Shaping a minibinder against an Asp23/Gls24 family protein

The target is an Asp23/Gls24 family envelope stress response protein from Oscillospiraceae, or possibly one domain of it. Its binding site spans two helical stretches, with neighbouring strands and a loop. The binder has 66 residues. All structures and binding outcomes here are computed, and none has been measured.

Target sequence: MLFKTKGELGMICVRDRAIKTIASHVACSCYGVIGLANKGIKKSFLSATDALEDAIKVTYSNGLIIDIHIYVSYGMNIQTISQNILETLTYTLNDSFGLKVNKVNVHVDGIRMDK

Starting binder: MEVVEVRLNGRTYRLRLPPSYARGVREGRFEVRQLPPPRAPRRRARAMFIILTPDGDPVLARVEPQ

The predicted pose of the binder on its target:
Amino acid sequence: MLFKTKGELGMICVRDRAIKTIASHVACSCYGVIGLANKGIKKSFLSATDALEDAIKVTYSNGLIIDIHIYVSYGMNIQTISQNILETLTYTLNDSFGLKVNKVNVHVDGIRMDK
Amino acid sequence: MEVVEVRLNGRTYRLRLPPSYARGVREGRFEVRQLPPPRAPRRRARAMFIILTPDGDPVLARVEPQ
Repeated sequence: MLFKTKGELGMICVRDRAIKTIASHVACSCYGVIGLANKGIKKSFLSATDALEDAIKVTYSNGLIIDIHIYVSYGMNIQTISQNILETLTYTLNDSFGLKVNKVNVHVDGIRMDK
Repeated sequence: MEVVEVRLNGRTYRLRLPPSYARGVREGRFEVRQLPPPRAPRRRARAMFIILTPDGDPVLARVEPQ
């Protein structure tokens, strides 16, 4: 899936890989998120801390639909975490790429006692 | 991997990038954008940048600690 945006140097293609990379960054930077719910081993130098294909799905229907699977800290308010991810990701994609976001679905796959 | 210095909004950041991306940034062929911080960040969220290319995949780079 390819999206185009205007850059300083001309048109830039935005692939779903880029959207997944941004979504991973946003989710992992939010309060209460321990990490993505993934099974993968990372082999890329640039994404050594990110495992994108197992935890994040991007589709399009009247805007981006992004599904993110996360682990959260014990005792966290899941609704609050989900709202923070949705708001940050929506703003980031719109601000950085001019992309419309339809939905952000946050799936809490587990709760961890990461102290 | 190569370290490139990028000047944005009066500040200089050091980014570690693959050689082809570092070259593109040094030569002004690739755009660098700072991603906004999350609304409720973890303590001490590090600055994150995305490198936009005309034909290739974008990459993320965290600011180098030095």

The starting binder meets the target through three strands and a long loop. Each trial makes two substitutions in the current lead, the best design so far, and is compared with it. Because they come in pairs, neither can be assigned the result alone.

1. What does F30L/L60M do to the starting design? It gives a far poorer predicted binder. Binder F30 only grazes target L9, while binder L60 rests against target T21 on a helix. The variant cannot be placed on the target with confidence, so its new contacts are unknown.

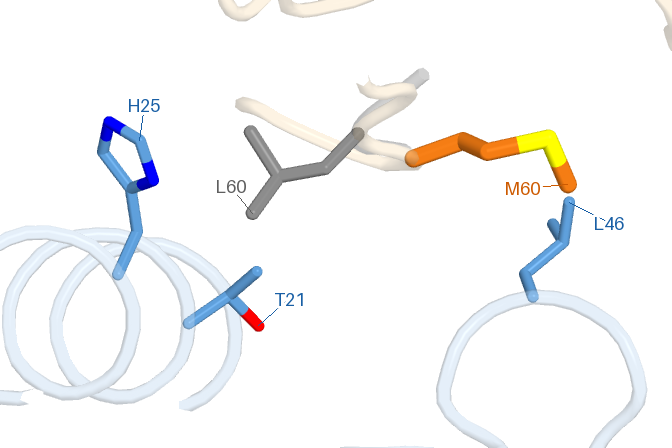
L60M, laid onto the earlier design's pose near target T21, H25 and L46, with the old side chain gray, the new one orange and target residues blue. Each close-up shows one of several predicted models, with close polar atoms joined by dashes; the text follows the consensus of the predictions, so the two can differ.

2. How does R33M/L60F fare? This is a much poorer predicted binder, with no reliable docked position. Binder R33 hydrogen-bonds to the backbone of target S96, which methionine's side chain cannot do. Phenylalanine also brings a rigid ring to where binder L60 meets target T21. Either could be responsible.

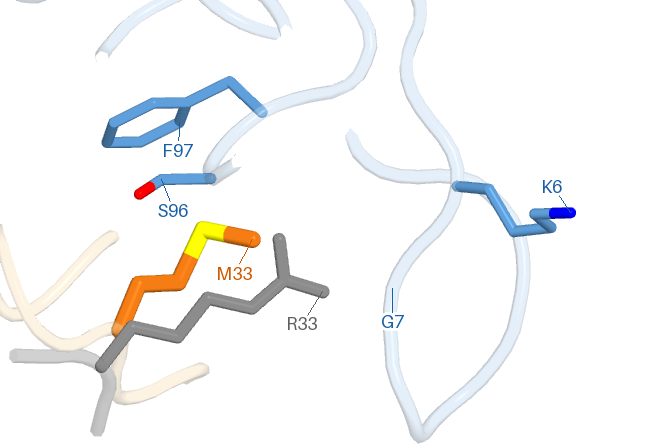
R33M with target K6, G7, S96 and F97.

3. What follows from D57N/P58Q, on the binder's fifth strand? The result is a better predicted binder and becomes the current lead. Binder D57 forms a salt bridge with target R15, whereas N57 hardly reaches it. Binder Q58 keeps proline's contact with target A18 and adds a hydrogen bond to the backbone of target C13. The salt bridge appears dispensable.

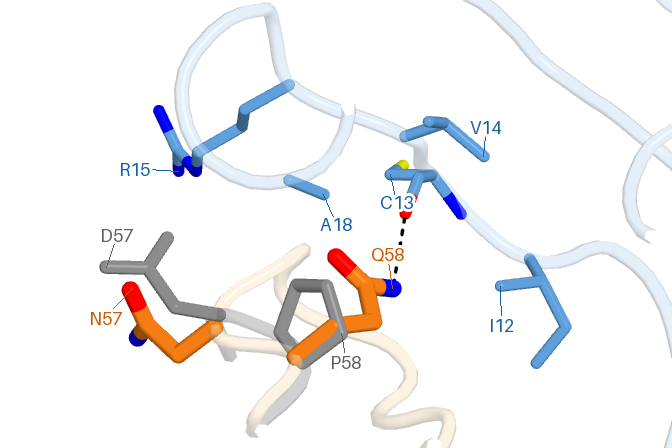
P58Q and D57N with target C13, V14, R15 and A18.

4. Where does E31I/L35G take the design? It becomes a far poorer predicted binder, and the lead stands. Binder E31 hydrogen-bonds to the backbone of target E8, despite their like charges, and binder L35 brushes target H25, T92 and S96. The variant finds no dependable pose. Isoleucine cannot make that side-chain bond, and glycine may loosen the loop.

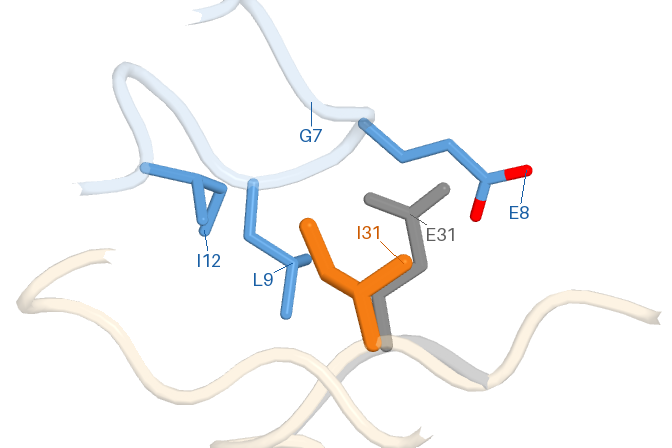
E31I, laid onto the earlier design's pose beside target G7, E8, L9 and I12.

5. What happens with two phenylalanines, I50F/L60F? The outcome is a much poorer predicted binder. In the lead, binder I50 lies against target I22 and F97, and binder L60 against target T21, I22 and H25. The variant's placement is uncertain. Rings may be too bulky here, although both substitutions tried at 60 have failed only in company, and methionine adds little bulk.

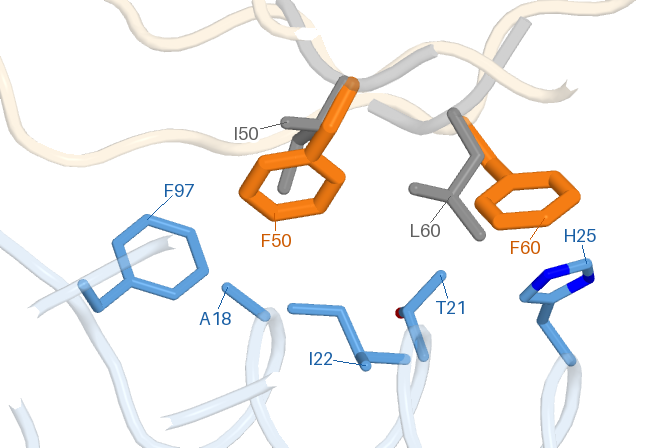
L60F and I50F, laid onto the earlier design's pose near target T21, I22, H25 and F97.

6. How does E31Y/R42K compare? It is a better predicted binder, and both substitutions carry forward. Binder position 31 no longer holds a negative charge beside target E8. Its tyrosine packs against target I12 and F97 and hydrogen-bonds to the backbone of target S96, a plausible fit for a greasy ring with a polar tip. Binder K42 keeps arginine's bonds to target S29 and V33, adds one to the backbone of target C28, and nestles against all three. Exposed backbone carbonyls are natural partners for lysine's amino group.

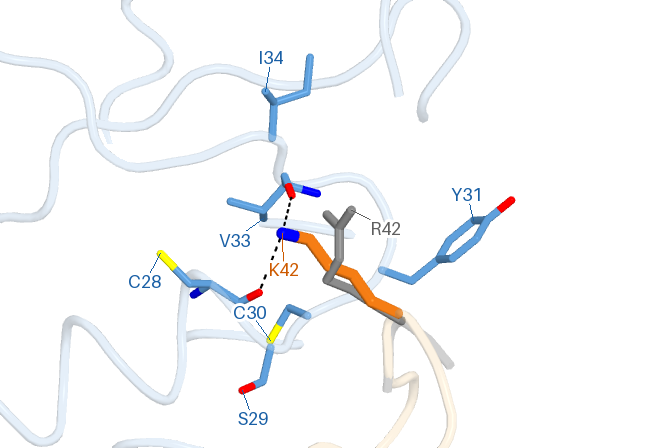
R42K with target C28, S29, C30 and V33.

7. What comes of P54W/Q58W? The pair makes a poorer predicted binder. Binder position 54 only skims target C13 with either side chain. In the current lead, binder Q58 touches target R17 and A18 and hydrogen-bonds to target T21. W58 extends the packing to target R15 but loses that bond, and binder N57 loses its bond to target R17. The added surface apparently does not repay these losses.

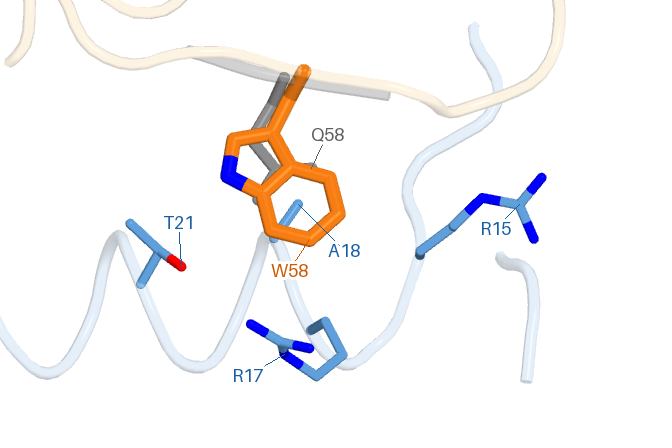
Q58W with target R15, R17, A18 and T21.

8. What is the effect of two aspartates, N57D/R62D? The variant is a poorer predicted binder. Binder N57 hydrogen-bonds to target R17, while D57 merely grazes target R15. Binder R62 has a faint contact with target H25, and D62 has no consistent contact. Negative charge near the target's arginines seems to offer no automatic benefit.

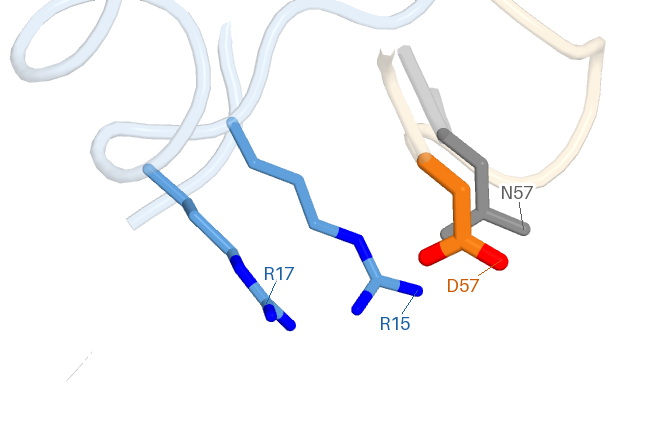
N57D with target R15 and R17.

9. How does R39D/Q58P turn out? It is about as good a predicted binder as the current lead, which stays. Binder R39 bonds through its backbone to target N84; D39 instead packs against and hydrogen-bonds to target Y91, but sits near the like-charged target D95. Binder P58 touches target R17, A18 and T21 without glutamine's hydrogen bond. The pose shifts, with binder L35 gaining contacts and binder P36 leaving target Y91 and T92, so gains and losses may cancel.

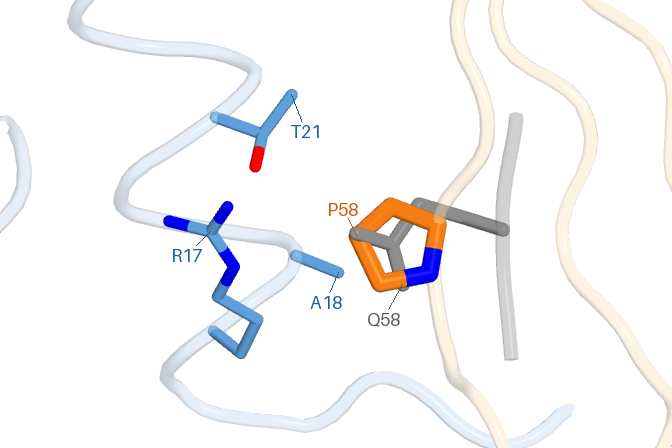
Q58P with target R17, A18 and T21.

10. What about N57D/Q58M? A far poorer predicted binder results. Binder D57 trades the hydrogen bond to target R17 for a salt bridge with target R15. Binder M58 packs against target A18 and T21 but loses the bond to T21, and binder L35 and P38 shed contacts. Aspartate at 57 has now been on the losing side both with and without its salt bridge.

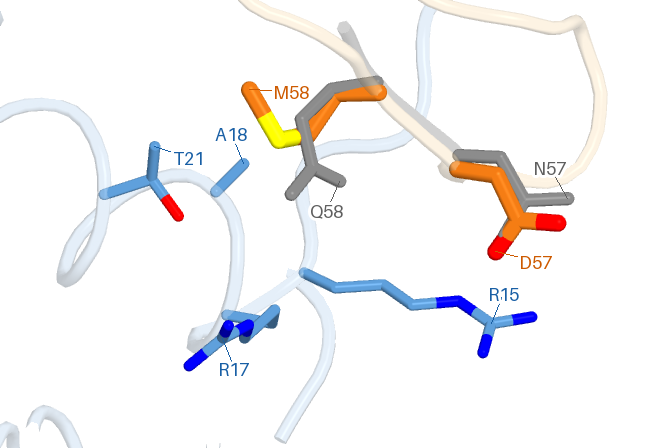
Q58M and N57D with target R15, R17, A18 and T21.

11. What does Q58P/V63G bring? This one is a better predicted binder and takes over as the current lead. Binder P58, the starting residue, keeps the packing on target R17 and A18 while giving up the bond to target T21. Binder position 63 makes no lasting contact before or after. Elsewhere, binder R33 swaps its bond to target S96 for a salt bridge with target D95, and binder R39 gains contacts with target E87 and T88. The benefit may be indirect, since the substituted residues' own contacts do not explain it.

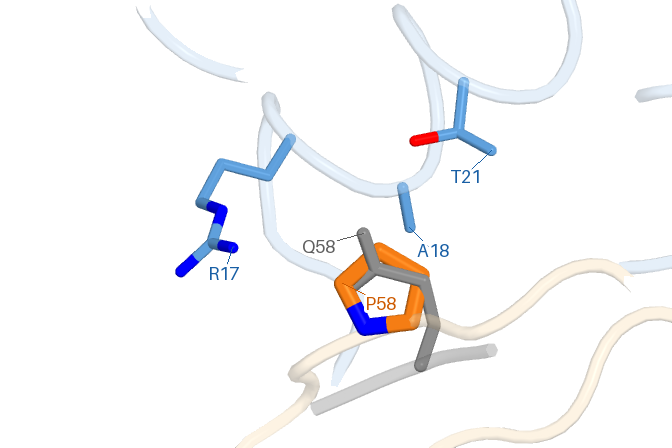
Q58P with target R17, A18 and T21.

12. Does P41Q/L52I change much? Yes, it is a far poorer predicted binder. Binder position 41 stays only lightly in touch with target S29 and Y31, and I52 meets target F97 as L52 does. However, binder R39 loses contacts with target E87 and T88, and binder K42 loses its backbone bond to target S29. Proline's stiffness may help hold this loop in register, though isoleucine's different branching could also matter.

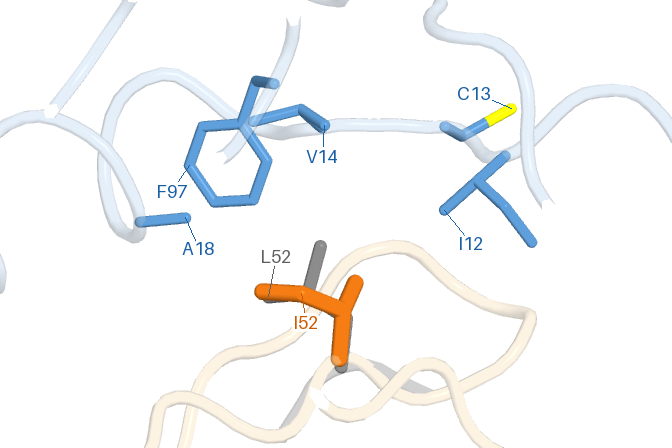
L52I with target I12, V14, A18 and F97.

13. How do the hydrophobic substitutions K42F/P58M perform? They yield a much poorer predicted binder. Binder F42 packs against target V26, S29, C30 and T88, but a phenyl ring cannot replace lysine's bonds to the backbone of target C28 and V33. Binder M58 moves from target R17 toward T21 and I22, and binder R39 loses its salt bridge with target E87. Hydrophobic contact seems a poor exchange for these polar ones.

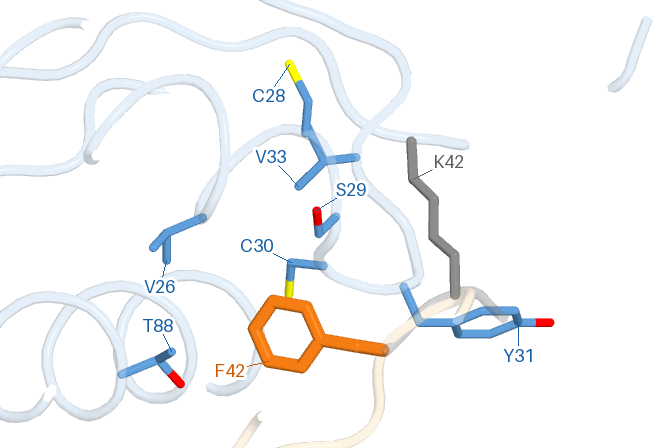
K42F with target V26, C28, S29, C30, V33 and T88.

14. What is the result of Y31W/D55L? The design is a poorer predicted binder. Binder W31 still lies against target I12 and F97 but lacks tyrosine's bond to the backbone of target S96, and binder R33 loses its salt bridge with target D95. Binder position 55 remains marginal, near target C13 and R15. This suggests that tyrosine's hydroxyl matters along with its ring.

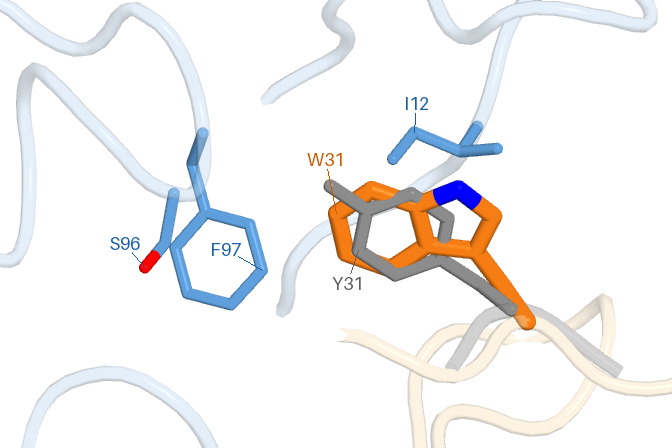
Y31W with target I12, S96 and F97.

15. What does Q34A/M48K produce? It is a far poorer predicted binder. Binder Q34 scarcely touches target D95, while A34 makes a backbone bond to target S96. Binder K48 packs on target H25 as M48 does, but brings a charge to a spot that may prefer a nonpolar chain. Binder R33 also loses its bonds to target D95, and binder A40 leaves target N84.

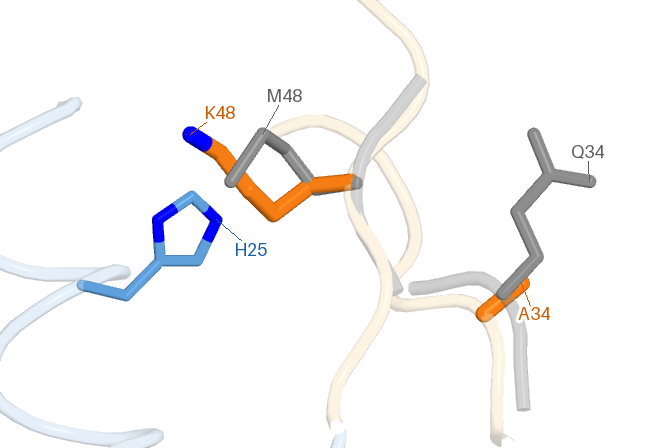
M48K and Q34A, with target H25.

16. How does K42R/L52Y do? The variant is a much poorer predicted binder, with no trustworthy pose. Binder K42 sits among target C28, S29, C30 and V33, and binder L52 against target F97. Earlier leads dock with arginine at 42, so the large, polar-tipped tyrosine at 52 is the likelier cause, though this remains an inference.

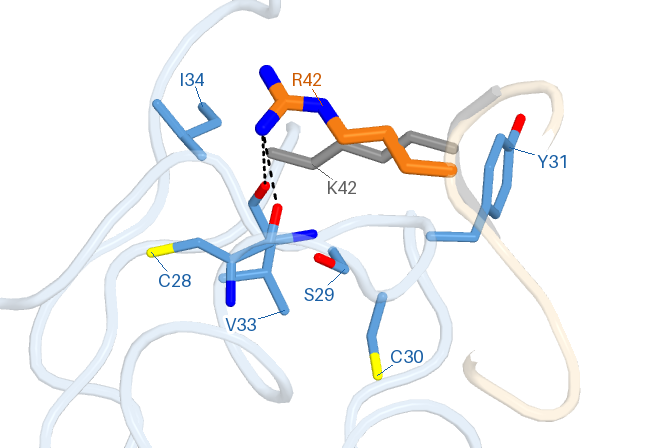
K42R with target C28, S29, C30 and V33.

17. What happens with Q34A/A40L? It makes a poorer predicted binder. Binder A34 only grazes target S96. Binder L40 keeps alanine's backbone bond to target Y31 and its packing on target N84, and adds a backbone bond to N84. Yet binder R33's salt bridge with target D95 disappears, as in the other Q34A variant, so Q34 may help position its neighbour.

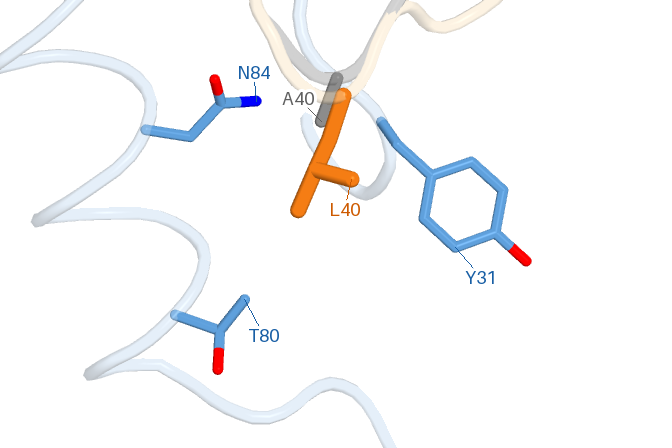
A40L with target Y31, T80 and N84.

The best design is the lead from trial 11, a far better predicted binder than the start, with a confidently modelled interface. It carries E31Y, R42K, D57N and V63G, with position 58 back at proline.

Final binder: MEVVEVRLNGRTYRLRLPPSYARGVREGRFYVRQLPPPRAPKRRARAMFIILTPDGNPVLARGEPQ

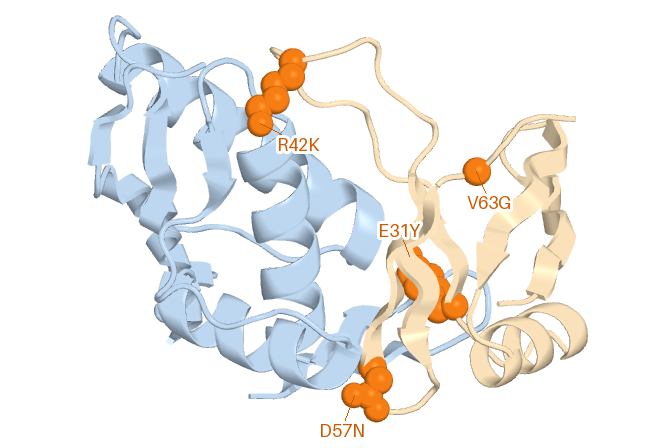
The final complex, with the target pale blue, the binder pale orange and side chains that differ from the start as orange spheres.

The predictions favor a binder that covers target F97 with nonpolar side chains and bonds to the exposed backbone nearby. Tyrosine at binder position 31 does both, reaching target I12, F97 and S96. Binder I50 and L52 complete the packing on F97, while binder M48 and L60 cover target H25.

Along the binder's loop, they favor lysine at 42 for the target backbone at C28 and V33, a small A40 bonded to the backbone of target Y31, and prolines at 36 and 38 against target Y91, T92 and S29. Binder R33 and R39 pair with the acidic target D95 and E87, although a variant with aspartate at 39 holds level. Near target R15, R17 and A18, the preference is for neutral asparagine at binder 57 and compact proline at 58, where glutamine also serves.

With the caution that every substitution has a partner, the predictions disfavor aromatic rings at binder positions 42, 50, 52 and 60, tryptophan at 31 or 58, methionine at 58, charge at 48 or 57, and replacement of Q34 or P41.